# Substitutions in a nanobody directed at an anti-sigma factor antagonist

The target is the anti-sigma factor antagonist of a Leptospiraceae bacterium.

Target sequence: MKIDRREENGILILKLTGRFTLEQVPIMTEIVDSAIEAGDRFIILNMLNITDISSSGLGKIMGISRSLELRNGRLALAEPSPVVEYVLDLARMLDVFPVYRSEEEAIKSFPPVRRH

Starting nanobody, numbered sequentially: DVQLVESGGGLVQPGGSLRLSCAASGDIKQLVRHGWYRQAPGKQRELVATIRDDGSINYADSVKGRFTISRDNAKNTVYLQMNSLRPEDTAVYYCNAIDLEDWFDYKAYWGQGTLVTVSS

Backbone model:
């Protein structure tokens, strides 16, 4: 799995390419843990280029979401590929998890940074 | 590996009909969903229709009542019957299939596409 990182408006965007199965869980854990340690709280996973996903990959997404919620953060998913959309639907997450058809929509779903 | 081969595209007048086919072959484990997607010039790829292994079907709003997806399980083949075709249906149509592999891994496969042109 290839991971492209960028930031926009205080949001970390991780674009994932390839397989998200059991073997990729440690890579995701390391990147997300390092980002949380550096102070990131708002993360988007762009999943347009995910070709394979397993129950372990889905479980990791749920674990990231829980870890961010505990820190008053949020995980959102953007542009799920057909296989990701299918698995999210099978797990009944499409109606309750923040999933967006574009990065723009996902970015807009996060609260703006308020300045005094 | 699973291979998907689309056929049935072509040139048709507005109001006409076409039937697309998508045959799956190769190392198939368990095909859990088939779908049709299309991409018009200069636009993003969009969902047209899906059919799951339990028989449940979903259509894009723009094609409801005009298009029908069906499946022949014995042949691992899905069809898209396209009626009342309009110029805005002009696109490359892609077949998609999702296979459930060992270890609960879901893997998507794509065909190379078949061109549908609707013009007078």
């Amino acid at each position: 799995m290839k991971i492209d990182r960028r930031e926009e408006n205080g949001i970390l965007i991780l674009k994932l390419t390839g397989r998200f199965t059991l073997e990729q869980v440690p890579i995701m854990t390391e990147i997300v843990d390092s980002a949380i340690e550096a102070g990131d709280r708002f993360i988007i996973l762009n999943m347009l280029n995910i070709t394979d996903i397993s129950s372990s990959g889905l479980g990791k997404i749920m674990g990231i979401s829980r870890s961010l919620e505990l820190r008053n953060g949020r995980l959102a998913l953007a542009e799920p590929s057909p296989v990701v959309e299918y698995v999210l639907d099978l797990a009944r997450m499409l109606d309750v998890f923040p999933v967006y058809r574009s990065e723009e929509e996902a970015i807009k779903s996060f609260p703006p940074v308020r300045r005094h | 590996d699973v291979q998907l081969v689309e056929s049935g595209g072509g040139l048709v007048q507005p109001g006409g009909s076409l039937r697309l086919s998508c045959a799956a072959s190769g190392d198939i484990k368990q095909l859990v969903r088939h779908g049709w997607y299309r991409q018009a010039p200069g636009k993003q790829r969009e969902l047209v229709a899906t059919i799951r292994d339990d028989g449940s079907i979903n259509y894009a709003d723009s094609v409801k009542g005009r298009f029908t997806i069906s499946r022949d399980n014995a042949k691992n083949t899905v069809y898209l019957q396209m009626n009342s075709l309009r110029p805005e249906d002009t696109a490359v149509y892609y077949c998609n299939a999702i296979d459930l592999e060992d270890w609960f891994d879901y893997k998507a496969y794509w065909g190379q596409g078949t061109l549908v042109t609707v013009s007078s």

Every structure described here, like every gain, loss or unchanged outcome, is a computational estimate and not a measurement.

## 1. Position 105

In the binder's CDR3, the substitution Asp105 to Phe is predicted to improve binding. The aspartate forms a salt bridge with target Arg19 and touches Thr21. The ring gives up that bridge and lies against target Thr21 and Asp52, while binder Glu101 no longer sits close to Asp52. Added packing and less crowding of negative charge may outweigh the lost ion pair. This variant becomes the incumbent, the design on which the next step builds.

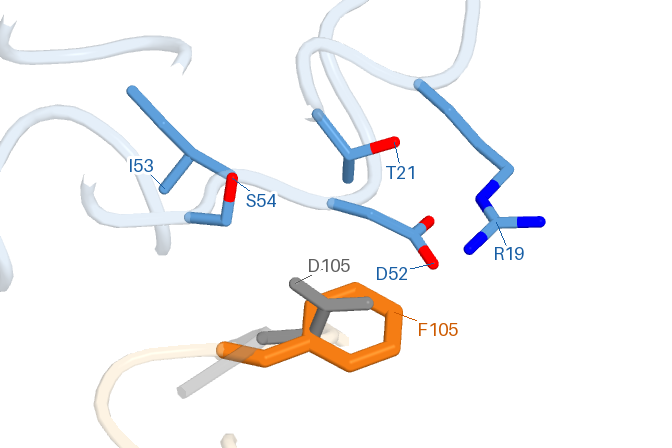
Asp105 to Phe, with the old side chain in gray, the new one in orange, and target Arg19, Thr21 and Asp52 in blue. The close-ups each come from a single predicted structure, whose polar contacts are dashed; only those that persist from model to model count as bonds in the text.

## 2. Positions 32, 52 and 108

Together, Val32 to His in CDR1, Arg52 to Lys in CDR2 and Ala108 to Val in CDR3 score far below the incumbent. Binder Val32 and Arg52 originally meet target Tyr86, with the arginine also bridging to Asp89. Ala108 shares a backbone hydrogen bond with target Thr51 and touches Val83. The variant cannot be placed reliably on the target, so the cause remains open.

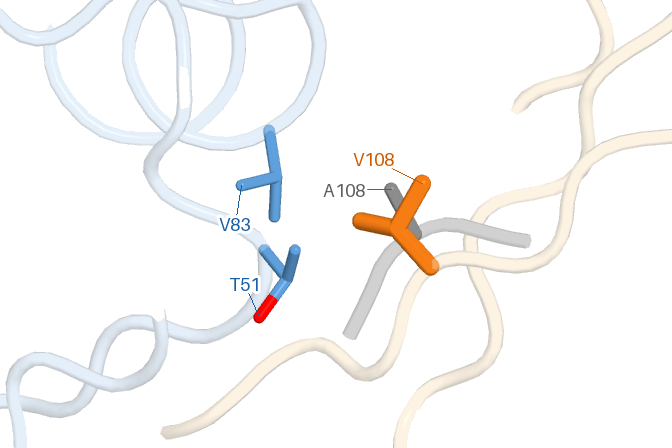
Ala108 to Val, overlaid on the earlier pose beside target Thr51 and Val83.

## 3. Positions 33, 52 and 105

With Arg33 to Ile in CDR1, Arg52 to His and Phe105 to Arg, computed binding goes down. Ile33 and His52 still reach target Tyr86, but the bridge to Asp89 disappears. Arg105 pairs with target Asp52, yet both it and binder Lys107 now lie near target Arg19. Binder Phe104 also loses target Ser55, and binder Asn96 loses Pro82. Repulsion and lost contacts plausibly cost more than the new pair provides.

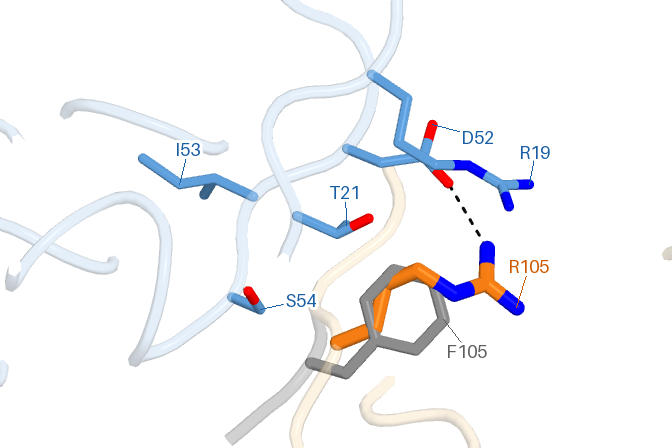
Phe105 to Arg near target Arg19, Thr21 and Asp52.

## 4. Positions 52 and 106

Pairing Arg52 to Lys with Tyr106 to Val is expected to reduce affinity sharply. In the incumbent, Tyr106 of CDR3 bonds to the backbone of target Ile53 and rests against Tyr86, Val87 and Leu90. Valine may be too short to cover this nonpolar helix face, but no dependable complex emerges to confirm that.

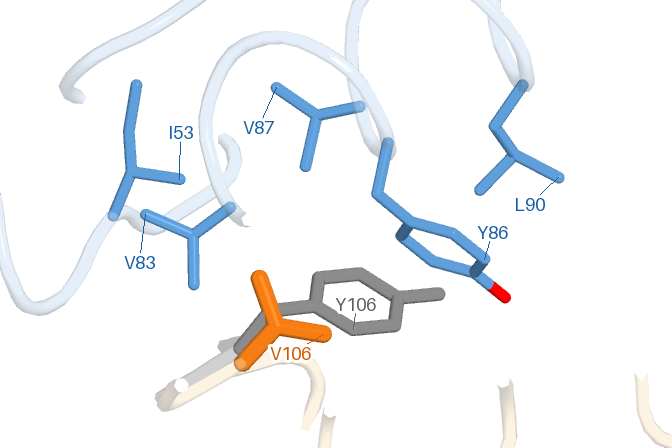
Tyr106 to Val among target Ile53, Tyr86, Val87 and Leu90.

## 5. Positions 52 and 107

Arg52 to Lys, now with Lys107 to Ser in CDR3, scores above the incumbent, and both substitutions are kept. Binder Lys52 preserves the salt bridge to target Asp89 while losing Tyr86. Where Lys107 merely leans on target Asp52, the serine makes a hydrogen bond, and binder Phe105 leaves that aspartate. A small hydroxyl group may suit this strand better than a long side chain. Since lysine is tolerated at 52, suspicion in steps 2 and 4 shifts to the accompanying substitutions.

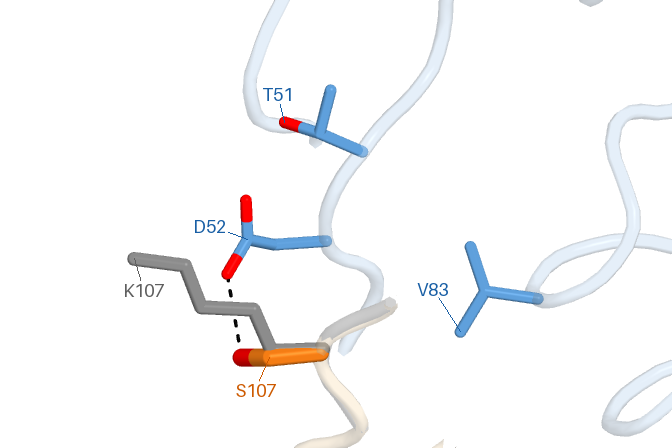
Lys107 to Ser beside target Thr51, Asp52 and Val83.

## 6. Positions 33, 106 and 108

The combination of Arg33 to Gln, Tyr106 to Phe and Ala108 to Glu is superior by the score and becomes the incumbent. Gln33 stays against target Tyr86, which binder Lys52 now also reaches. Phe106 retains all the tyrosine's contacts, suggesting that the hydroxyl is dispensable. Glu108 keeps the alanine's interactions, adding packing against target Thr51 and a hydrogen bond to the backbone of Val83. A carboxylate suits the exposed amide groups at the start of a helix, which could explain the gain, although no substitution is isolated.

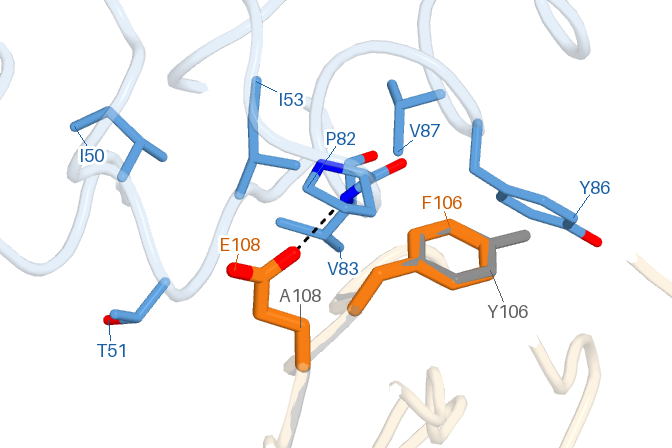
Tyr106 to Phe and Ala108 to Glu, with target Thr51, Ile53, Val83 and Tyr86.

## 7. Positions 106, 107 and 108

Phe106 to Asp, Ser107 to Phe and Glu108 to Asp are jointly predicted to impair binding severely, and the binder's placement becomes uncertain. Likely liabilities are a charge where the ring met target Val87 and Leu90, and removal of the hydroxyl that bonded to target Asp52.

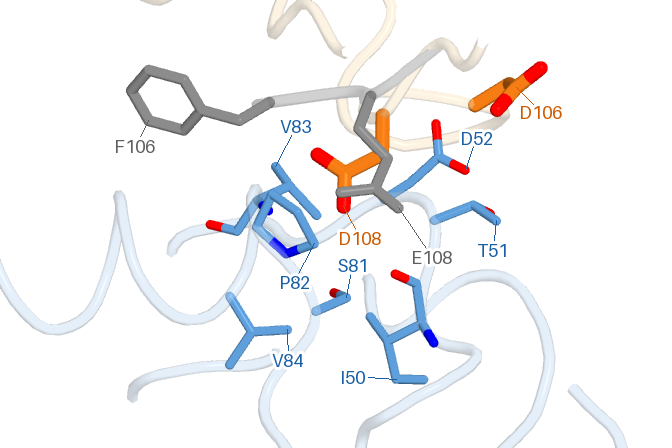
Phe106 to Asp and Glu108 to Asp, superimposed on the earlier pose near target Thr51, Asp52 and Val83.

## 8. Positions 104, 106 and 108

A variant carrying Phe104 to His, Phe106 to Trp and Glu108 to Asp scores below the incumbent. Phe104, in CDR3, contacts target Ser54, Ser55, Leu58, Val87 and Leu90, whereas histidine retains only Ser55, including the backbone hydrogen bond. Trp106 and Asp108 keep their predecessors' partners and add target Ser54 and Pro82, respectively. The lost hydrophobic packing at 104 is therefore the likeliest cause.

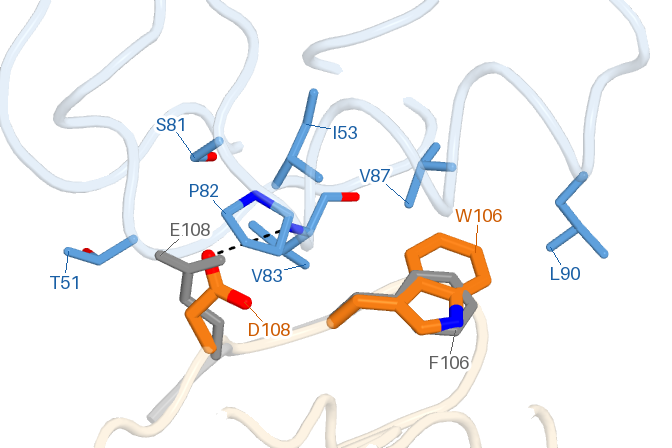
Phe106 to Trp and Glu108 to Asp, with target Thr51, Pro82, Val83 and Leu90.

## 9. Position 102

Asp102 to Ala leaves computed binding about the same, and the incumbent stays. Neither residue engages the target steadily, so this CDR3 carboxylate appears to contribute little.

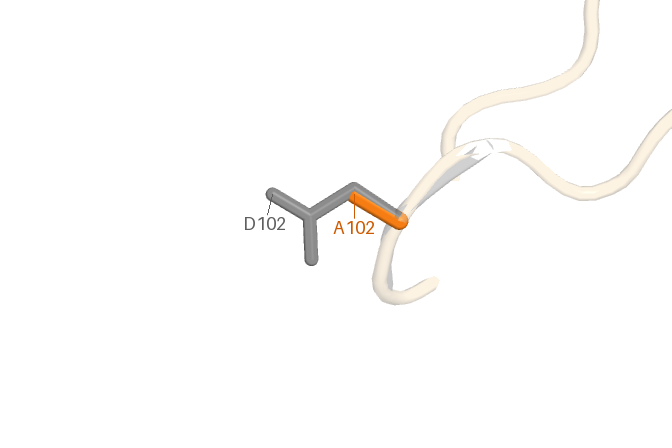
Asp102 to Ala, with no target residue near enough to draw.

## 10. Positions 28 and 104

Ile28 to Thr in CDR1, together with Phe104 to Met, is expected to reduce affinity. Position 28 has no lasting target contact in either form. Methionine, like histidine, holds target Ser55 but loses Ser54, Leu58, Val87 and Leu90. Hydrophobicity alone thus seems insufficient at 104, where the broad phenyl ring may supply the necessary shape.

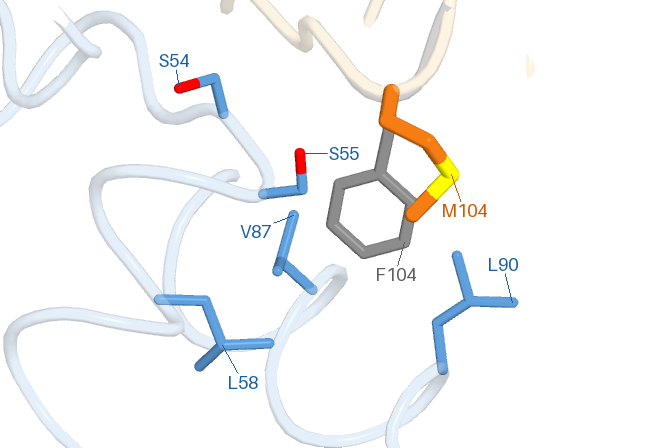
Phe104 to Met near target Ser55, Leu58, Val87 and Leu90.

## 11. Positions 96, 106 and 107

After Asn96 to Glu, Phe106 to Tyr and Ser107 to Val, all in CDR3, computed binding goes down steeply. No trustworthy arrangement is found. Tyrosine served at 106 earlier, so the more plausible causes are a new charge near target Pro82 and the loss of serine's bond to target Asp52.

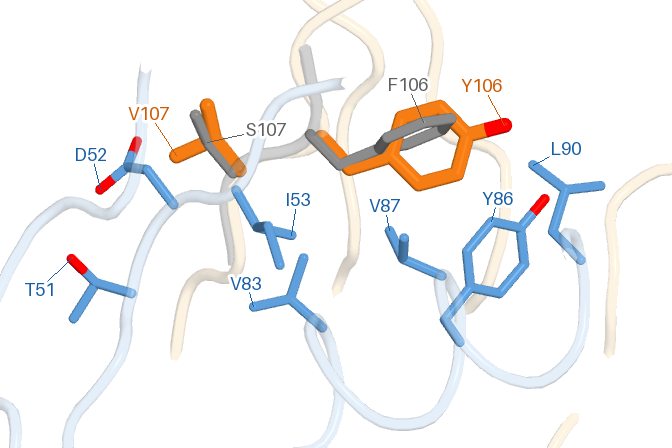
Phe106 to Tyr and Ser107 to Val, overlaid on the earlier pose with target Asp52, Ile53 and Tyr86.

## 12. Positions 101 and 105

Glu101 to Ile with Phe105 to His scores roughly level with the incumbent and is not adopted. In the incumbent, Glu101 of CDR3 again lies near the like-charged target Asp52, which isoleucine only grazes. His105 keeps the phenylalanine's current contacts with target Thr21 and Ser54 and adds a hydrogen bond to Asp52. Both changes look helpful, so the contacts do not explain the flat result.

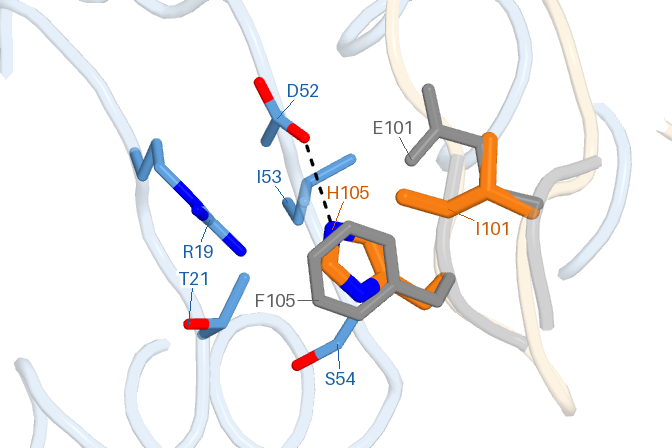
Phe105 to His and Glu101 to Ile near target Thr21, Asp52 and Ser54.

## 13. Positions 102 and 105

Combining Asp102 to Ala with Phe105 to His has little effect on predicted affinity, leaving the incumbent in place. Position 102 still lacks a steady partner. His105 touches target Thr21 and bonds to Asp52, but loses Ser54. The two rings seem roughly interchangeable on this polar surface.

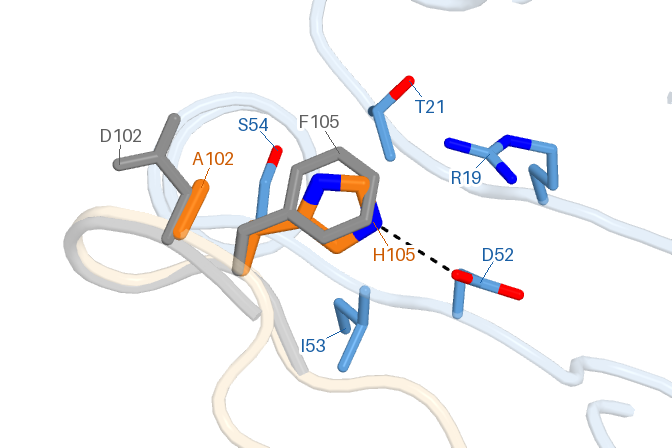
Phe105 to His and Asp102 to Ala, with target Thr21, Asp52 and Ser54.

## 14. Positions 29 and 105

Lys29 to Phe in CDR1, alongside Phe105 to His, is inferior by the score. Neither residue at 29 makes a persistent target contact. His105 behaves as in step 13, while binder Phe104 loses target Ser54. Because the histidine appeared in two neutral variants, Phe29 is the stronger suspect.

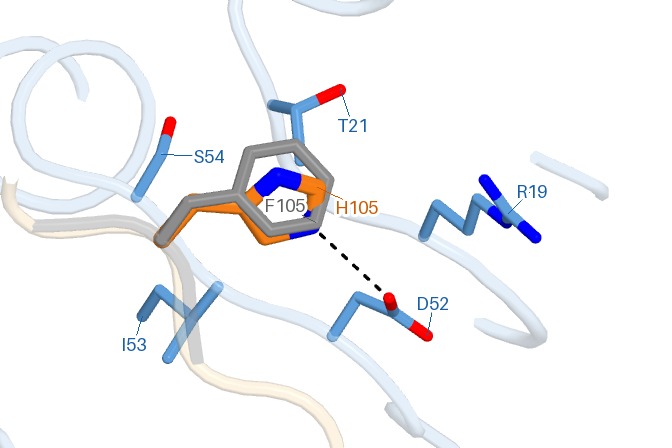
Phe105 to His beside target Arg19, Thr21, Asp52 and Ser54.

## 15. Positions 96 and 98

Asn96 to Ala and Ile98 to Met are together predicted to impair binding greatly. In the incumbent, Asn96 meets target Pro82, and Ile98 sits against Val83 and Tyr86. Shortening one CDR3 side chain and making the other more flexible may spoil the fit to this helix, though the modelled complex is too uncertain to tell.

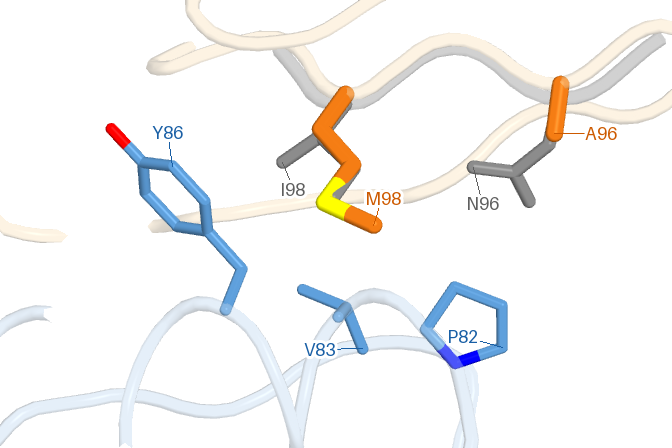
Ile98 to Met and Asn96 to Ala near target Pro82, Val83 and Tyr86.

## 16. Positions 96, 104 and 106

With Asn96 to Thr, Phe104 to Pro and Phe106 to Glu, the design scores far below the incumbent and has no well-defined binding mode. Both rings facing target Val87 and Leu90 are removed, one in exchange for a charge. Proline also lacks an amide hydrogen and could disturb the backbone pairing with target Ser55.

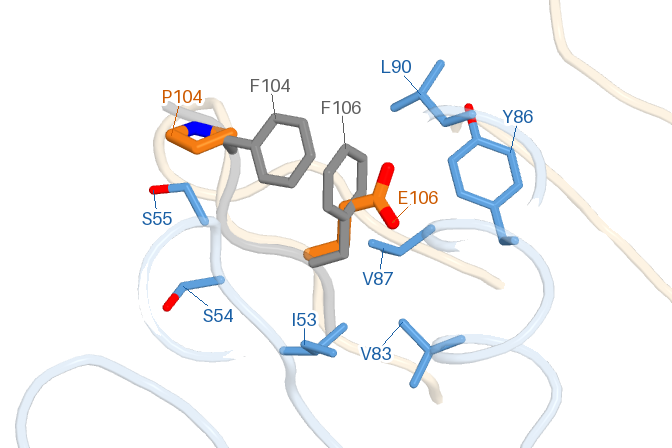
Phe104 to Pro and Phe106 to Glu, superimposed on the earlier pose by target Ser55, Val87 and Leu90.

## 17. Positions 32, 105 and 106

Val32 to Trp, Phe105 to Thr and Phe106 to Tyr are expected to reduce affinity substantially. Tryptophan might crowd target Tyr86, and threonine might cover Thr21 and Ser54 less well than a ring. Without a credible placement, both ideas remain conjecture.

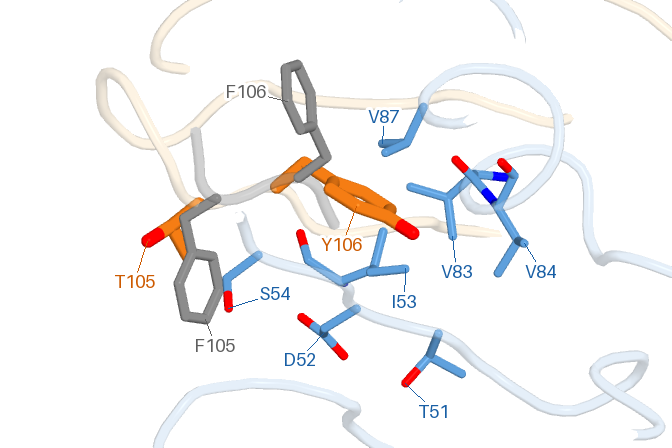
Phe106 to Tyr and Phe105 to Thr, overlaid on the earlier pose with target Asp52, Ile53, Ser54 and Val87.

## 18. Position 29

Lys29 to Phe alone scores far below the incumbent. The lysine has no steady target partner, yet the variant cannot be positioned with confidence. An effect on CDR1 conformation is conceivable, but the contacts explain neither the drop nor why it exceeds that of step 14.

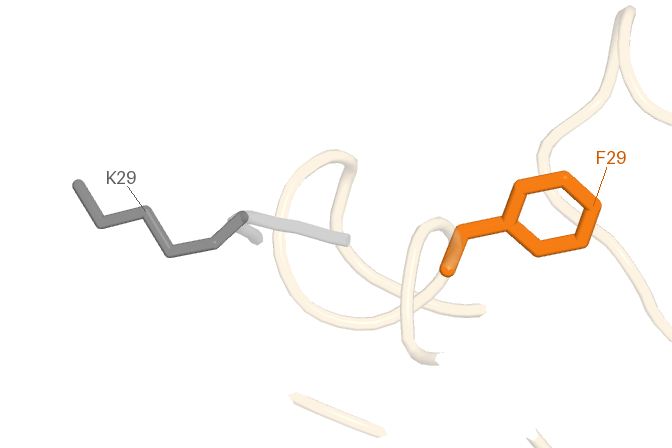
Lys29 to Phe, superimposed on the earlier pose, with no target residue close enough to show.

## The resulting design and what the predictions favor

The best design is the incumbent from step 6, which scores far above the start and has a confidently predicted interface. It carries Arg33 to Gln, Arg52 to Lys, Asp105 to Phe, Tyr106 to Phe, Lys107 to Ser and Ala108 to Glu.

Final sequence: DVQLVESGGGLVQPGGSLRLSCAASGDIKQLVQHGWYRQAPGKQRELVATIKDDGSINYADSVKGRFTISRDNAKNTVYLQMNSLRPEDTAVYYCNAIDLEDWFFFSEYWGQGTLVTVSS

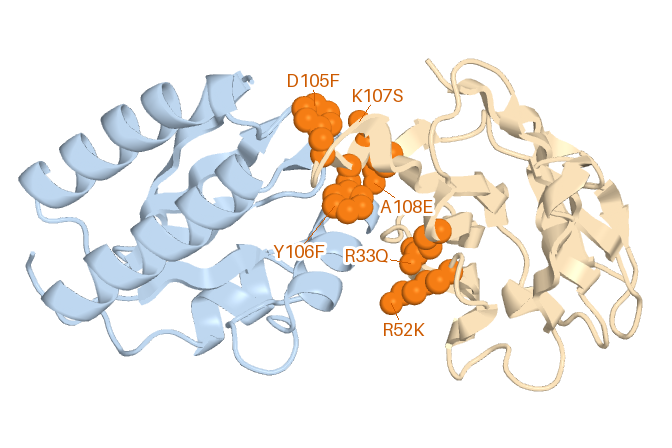
The whole final complex, with the target in pale blue, the binder in pale orange and the side chains that differ from the start as orange spheres.

The predictions favor a CDR3 whose backbone at 104, 106 and 108 pairs with target Ser55, Ile53 and Thr51. Phenylalanines at 104 and 106 cover the nonpolar patch around target Val87 and Leu90, while 105 accepts phenylalanine or histidine. Serine at 107 and glutamate at 108 supply hydrogen bonds to target Asp52 and the Val83 backbone, though neither is tested alone.

Around this segment, binder Val32, Gln33 and Ile98 meet target Tyr86, and a positive residue at binder position 52 pairs with target Asp89. Binder Asn96 joins framework Tyr37 and Trp110 against target Pro82.

The predictions disfavor phenylalanine at 29. On the less direct evidence of combined substitutions, they also argue against replacing Phe104, small or acidic residues at 106, arginine at 105, bulky rings at 32, and the changes tried at 96 and 98.